# Substitutions in a nanobody against a YkuD domain-containing protein

A protein surface made of both helices and strands poses a mixed chemical problem: a binder must cover nonpolar side chains while replacing the water that it strips from charged groups and exposed backbone. The site studied here, on a YkuD domain-containing protein from Synechococcales, was such a surface.

Target sequence: MQGKAVQLRARRTDVQRTDGQRQWLLELHEGGTVLARWSAVSGTPSSQNRDRRWSPGNGAPLPQGDYRLGPPEPWGNDIWITLSPLFDTSRSGLGIHHCNPGSGCLCLPDRSSLLALSAWMQEVELKTLSVLN

Starting nanobody: AVQLQASGGGFVQPGGSLRLSCAASGFRFSFAAMGWFRQAPGKEREFVSAITPFEGNTYYADSVKGRFTISRDNSKNTVYLQMNSLRAEDTATYYCAADRGDHYMDPDFIDYWGQGTQVTVSS

A model of the two together, with the target as the first chain:
């Protein structure tokens, strides 16, 4: 009866991408096993240290905390996955999508990664994202 | 357990062709990027080619563009490398690799490596 929980986790790394953005990692875990791992970006390079919950400006990354995931939906030529914060914040309109540089959402630079995430969400029960830092 | 079994190497004359295969098991092959690296004696392992899941976009090192073709068959969990117009400089052990992410066969981020198969191009 009991299966291992499947969790989506995002973390900000100290690595700078070739385009100057801070590298994030989005990882799909089942228990102690990493099923998938994707490069991600959130926020602009200059906004990484802003108060992400209450004073984000136009470019602060996702705040640390847990989010409810919406289903993958078409969004023009992109895919949108709504992120609903499970904590108090002034932030709204957050999601996961393909990168079109420089926003406060979580974006994946590689479109095939977003397609893989969407395929995983159809195969496993995945309801939350945890932003770890 | 994850297994990647590369095969199809051998001895070939310059200008010849070989087709490498890499059969995979133990992970969701259709969700993973697959690729090939090679290593000649005394050199670092270098990227050769990669193919993405879903859209099937292909990438090649400059040294092999136009001569090598990567493909995949998800029904057989197999990635292929068709090598044409082979040169002595292509002599190396060829490794297949799997990336359950989007790092496109960066050695520091490859999740699984296959066993190598030797390709020797000699007159």

All structures and effects on binding described here were computed by a predictive model, and none was measured at the bench. Residues were numbered sequentially along each chain, without an antibody numbering scheme. In each trial, a script made substitutions in the binding loops (CDRs) of the running best.

## Trial 1: R100M and D102P

Two charged CDR3 residues became methionine and proline. Their original contacts were unknown, because the starting nanobody could not be placed reliably on the target. Computed binding went down. The variant's placement was also uncertain, so no contact explained the decline, and the starting design was kept.

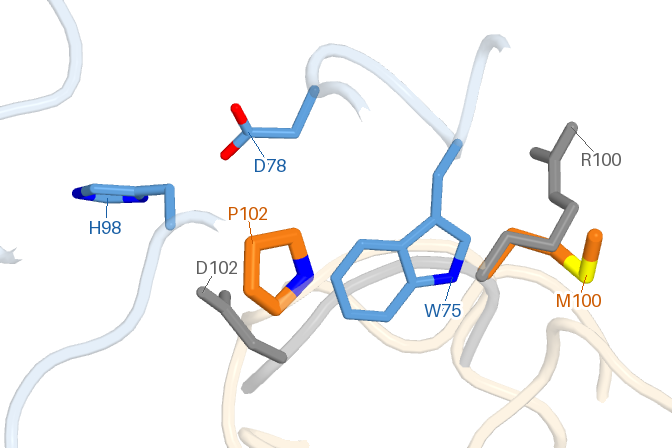
Binder substitutions D102P and R100M near target W75, D78 and H98, with the old binder laid onto the new pose (old side chains gray, new ones orange, target residues blue). Here and below, any dashes link polar atoms that lie close in one sampled model; the discussion ignores those that don't recur across predictions.

## Trial 2: T52L and D102R

Leucine replaced T52 in CDR2 and arginine replaced D102, neither of which had known partners. By the model, this variant was less likely to bind than the start. It too lacked a dependable position on the target, leaving the cause unknown, and it was dropped.

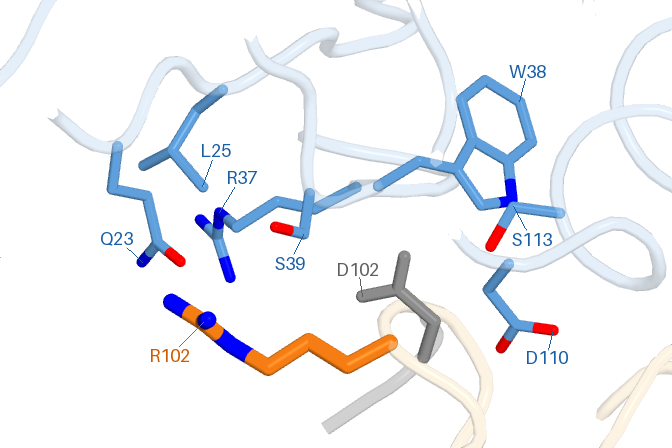
Binder D102R with target Q23, L25, R37, W38, S39, D110 and S113.

## Trial 3: A32Y and G56D

Two small residues without assignable contacts, A32 in CDR1 and G56 in CDR2, became tyrosine and aspartate. The calculation favored the pair, and the variant became the running best. The nanobody now had a defined placement, although neither new residue touched the target consistently. One or both may have shaped the loops, but the contacts did not explain the gain.

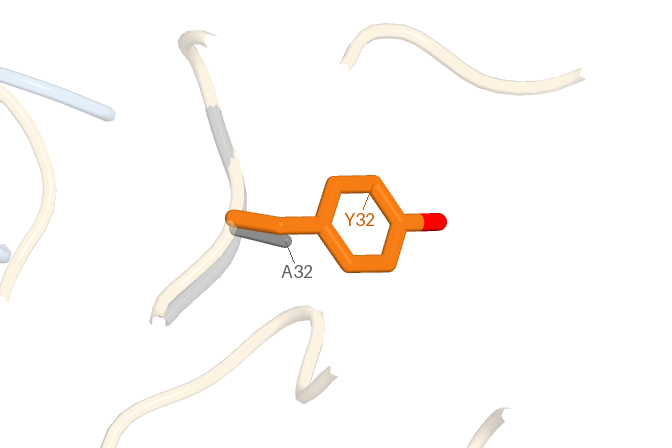
Binder A32Y, with no target residue close enough to be drawn.

## Trial 4: F31Y and E55Q

F31 in CDR1, which lay against target A119 and W120, became tyrosine. Glutamine replaced E55 in CDR2, which had formed a salt bridge with target R111, hydrogen-bonded to S112 and rested on L115. Computed binding fell sharply, and the pair was discarded. The model could no longer position the nanobody with confidence. Losing the charge opposite target R111, or adding a hydroxyl to a nonpolar contact, could have been responsible.

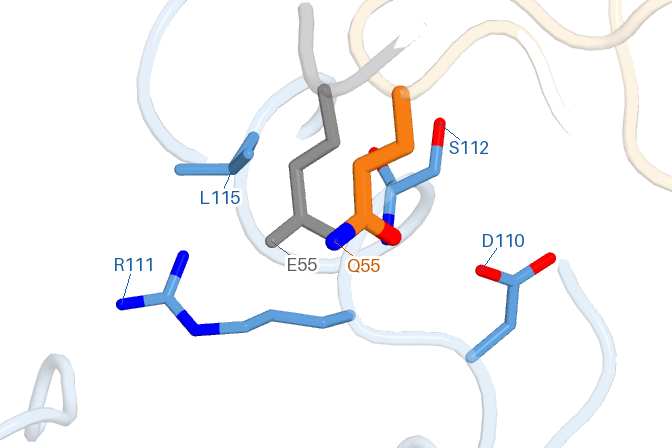
Binder E55Q with target D110, R111, S112 and L115.

## Trial 5: R100N and M105E

In CDR3, asparagine replaced R100, which had hydrogen-bonded to the backbone of target V34 and leaned on L35 and A36. M105, without a consistent partner, became glutamate. The pair was predicted to stabilize the complex greatly and was carried forward alongside A32Y and G56D.

Binder N100 still touched target L35 and A36, hydrogen-bonded to the L35 backbone and to W120, and paired its own backbone with that of R37. Binder H103 and F109 also came against target R37. The shorter side chain may have let CDR3 settle along the strand while linking it to the helix, although its effect was not separated from that of M105E.

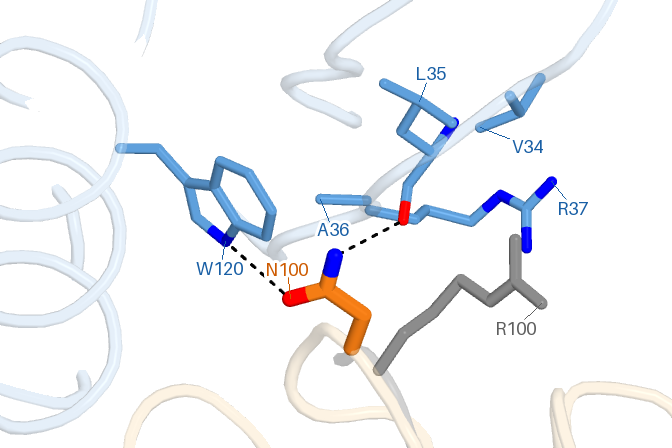
Binder R100N with target V34, L35, A36, R37 and W120.

## Trial 6: N100Y and F109W

Tyrosine replaced N100, the link between target L35 and W120, and tryptophan replaced F109, which lay against target R37. The calculation strongly disfavored this variant, so the running best stood. No trustworthy arrangement emerged. Either larger side chain might have crowded the strand, and tyrosine was unlikely to reproduce the short amide's hydrogen bonds.

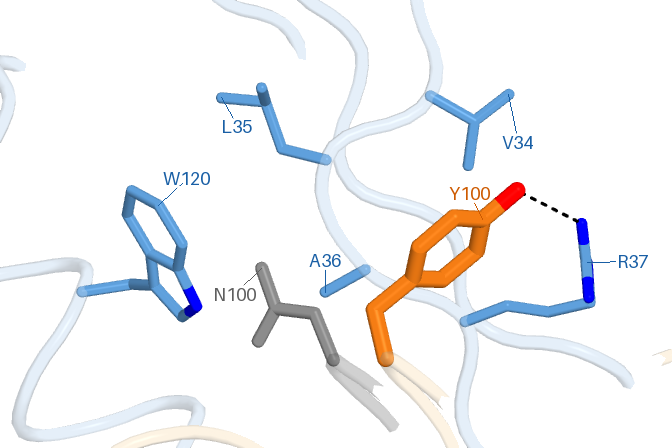
Binder N100Y with target V34, L35, A36, R37 and W120.

## Trial 7: F54N and F109Y

F54 in CDR2, which covered target L115, A116 and A119, became asparagine, while F109, beside target R37, became tyrosine. By the model, the result was far less likely to bind, and it was set aside. Its contacts could not be resolved. A small polar amide probably suited the nonpolar helical patch poorly, though F109Y may have contributed.

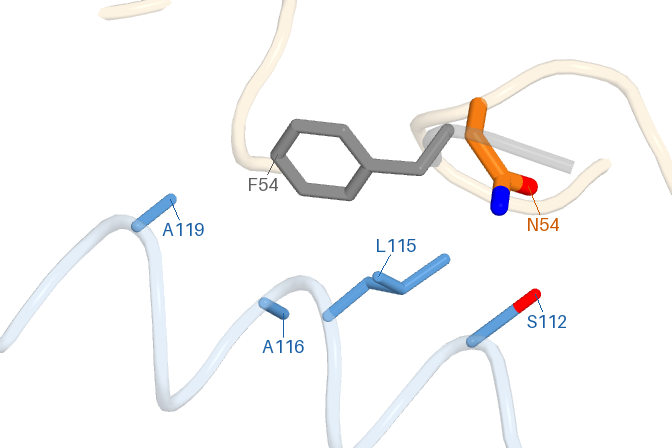
Binder F54N with target S112, L115, A116 and A119, the variant laid onto the earlier design's pose.

## Trial 8: N57Q and D102T

N57 in CDR2, hydrogen-bonded to target S112, was lengthened to glutamine. Threonine replaced D102, which had paired backbones with target R37, touched W38 and hydrogen-bonded to S39 and S113, close to the like charge of D110. Computed binding dropped steeply, and neither substitution was kept. No reliable placement remained. Both changes altered the reach of polar groups, which may have broken hydrogen bonds that depended on precise spacing.

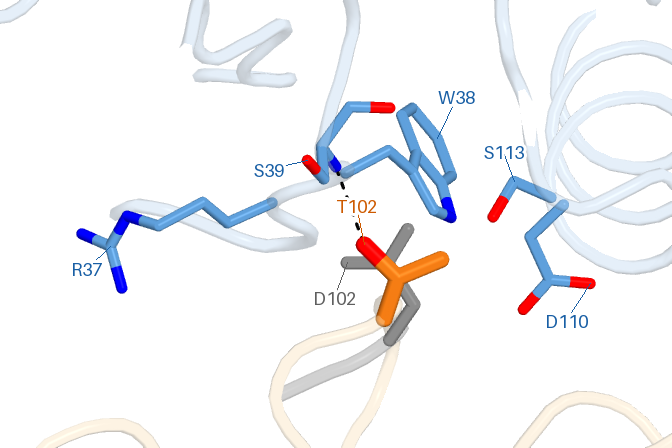
Binder D102T with target R37, W38, S39, D110 and S113.

## Trial 9: N100R and H103F

N100, bonded to target L35, R37 and W120, reverted to arginine, and H103, resting on target R37, became phenylalanine. Computed binding was essentially unchanged, and the running best was retained.

Binder R100 again hydrogen-bonded to the backbone of target V34, while F103 spread across target Q23, L25, R37, W38 and S39. Hydrogen bonds from binder E55 to target S112 and from binder D102 to target S39 were lost. The broader aromatic contact may have offset these losses and that of the asparagine. Alternatively, M105E, which was still present, may have mattered more than its lack of contacts suggested.

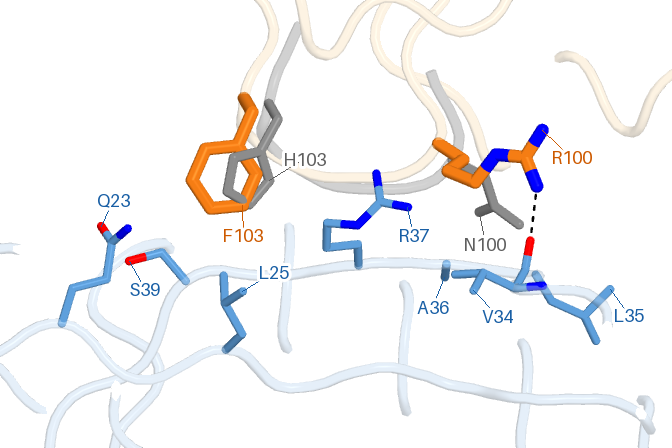
Binder N100R and H103F with target Q23, L25, V34, L35, A36, R37 and S39.

## Trial 10: R28K and G101E

Lysine replaced R28 in CDR1, the salt-bridge partner of target E123, and glutamate replaced G101, which only grazed target R37 and W38. The pair was predicted to destabilize the complex severely and was rejected. The model found no convincing way to seat this variant. Lysine kept the charge but perhaps not the salt bridge's geometry, and the loop may have needed glycine's small size or flexibility.

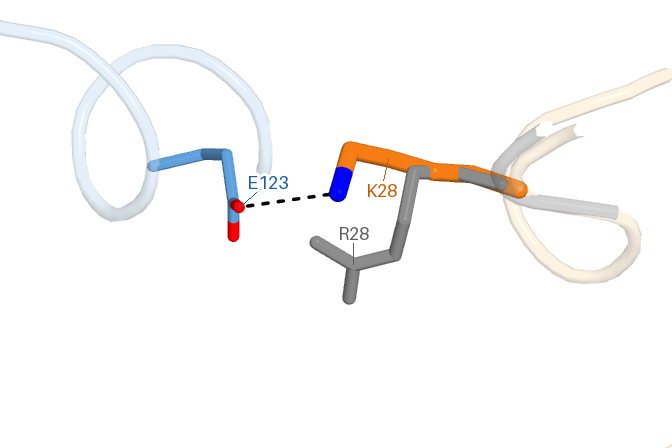
Binder R28K with target E123.

## Trial 11: F54W and F109I

F54, on the patch formed by target L115, A116 and A119, was enlarged to tryptophan, and F109, against target R37, became isoleucine. Binding became much less likely in the model, and the running best was unchanged. New contacts could not be assigned. Tryptophan may have been too large for the patch, or branched isoleucine a poor substitute for a flat ring against arginine.

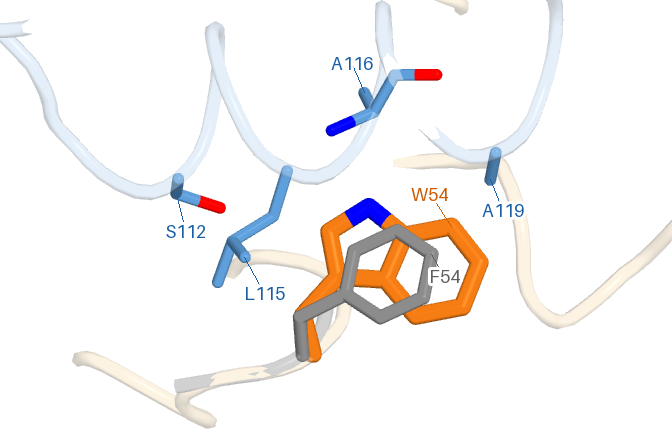
Binder F54W with target S112, L115, A116 and A119.

## Trial 12: G101Q and F109I

G101, in marginal contact with target R37 and W38, became glutamine, and isoleucine again replaced the F109 ring beside target R37. This combination was heavily disfavored by the calculation and was not adopted. Its position on the target was uncertain. F109I was a possible common cause with trial 11, but so was the loss of glycine with trial 10.

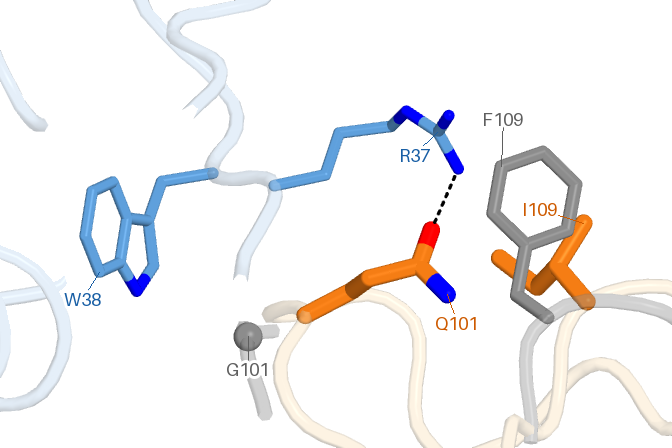
Binder G101Q and F109I with target R37 and W38.

## Trial 13: F31I and H103N

Isoleucine replaced F31, which in the running best touched target A119, W120 and E123, and asparagine replaced H103 on target R37. A large fall in computed binding ruled the pair out. Binder I31 reached only target W120, and N103 scarcely met target R37. Binder F54 also lost target A119, although binder R28 gained contact with target E123. Removing the two rings probably left both helix and strand less well covered.

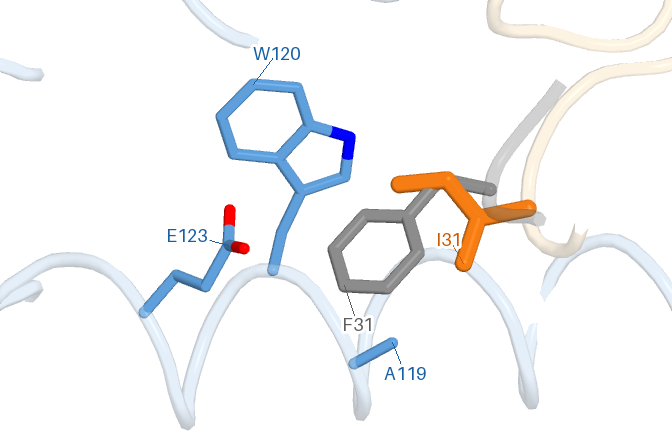
Binder F31I with target A119, W120 and E123.

## Trial 14: N100F and D102L

N100 and D102, which together hydrogen-bonded along the target strand at L35, R37 and S39, became phenylalanine and leucine. The model predicted a much less stable complex, and the variant was discarded. No credible binding geometry was found. Nonpolar side chains could not have replaced the side-chain hydrogen bonds, and may have left polar target groups without partners.

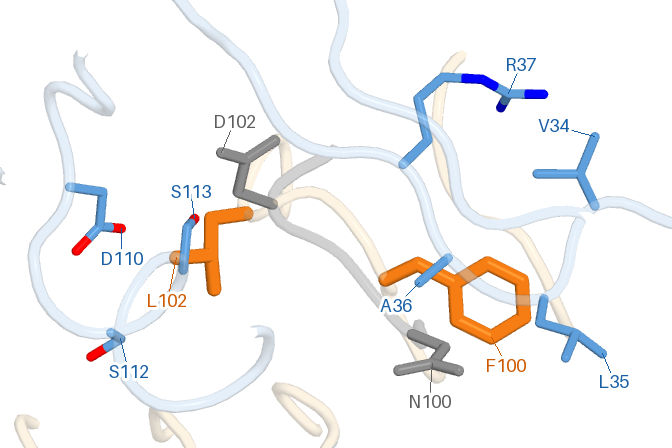
Binder N100F and D102L with target V34, L35, A36, R37, D110, S112 and S113.

## Trial 15: N100S and Y104N

N100, spanning target L35 and W120, was shortened to serine, and Y104, which brushed target D110, became asparagine. Computed binding went far down, leaving the running best in place. Binder S100 touched only target A36, and N104 had no lasting partner. In CDR2, T52, P53 and E55 lost hydrogen bonds to target S112. Serine was probably too short to link strand and helix, and the distant losses suggested that one or both substitutions had shifted the whole nanobody.

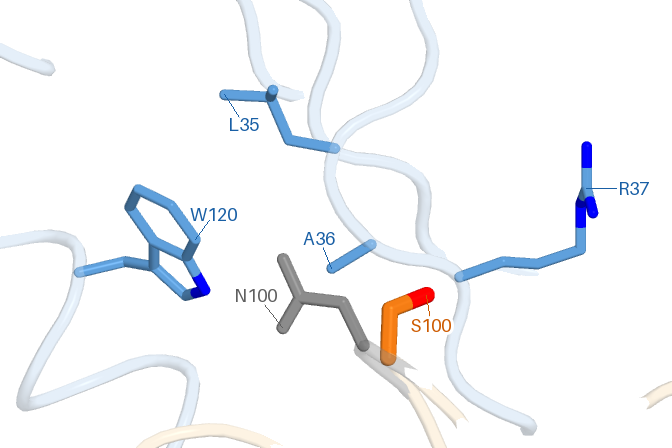
Binder N100S with target L35, A36, R37 and W120.

## The final design: A32Y, G56D, R100N and M105E

The overall best was the design from trial 5. By the model, it was far more likely to bind than the start, although its interface was predicted with only moderate confidence.

Final sequence: AVQLQASGGGFVQPGGSLRLSCAASGFRFSFYAMGWFRQAPGKEREFVSAITPFEDNTYYADSVKGRFTISRDNSKNTVYLQMNSLRAEDTATYYCAADNGDHYEDPDFIDYWGQGTQVTVSS

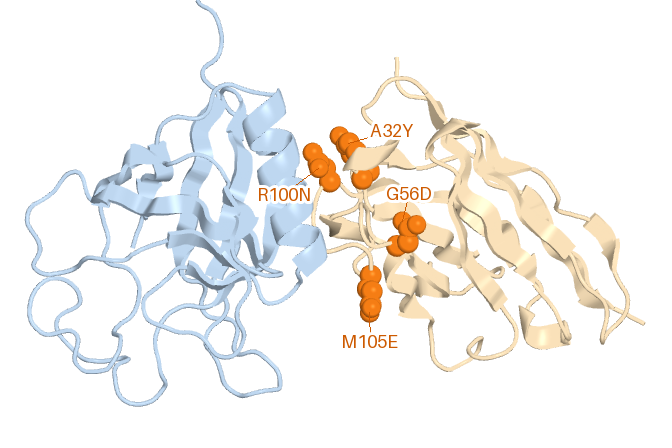
The whole final complex, with the target pale blue, the binder pale orange and the side chains that differ from the start as orange spheres.

Because substitutions always came in pairs, preferences at single positions remained inferences. On the target's helical surface, the predictions favored phenylalanines at binder positions 31 and 54, covering target L115, A116, A119 and W120. Complementary charges flanked these rings, with binder R28 facing target E123 and binder E55 facing target R111. Binder T52, E55 and N57 supplied polar partners for target S112.

Along the target strand, the predictions favored short hydrogen-bonding side chains at binder N100 and D102, glycine between them, and flat rings at binder 103 and 109 against target R37. Arginine at 100 was tolerated together with phenylalanine at 103. Binder Y32, D56 and E105 accompanied the gains without steady contacts of their own. The calculation argued against pairs of substitutions that removed or resized the interface rings, added hydroxyls to them, altered the salt bridges, gave position 101 a side chain, replaced D102, or put serine or an aromatic residue at position 100.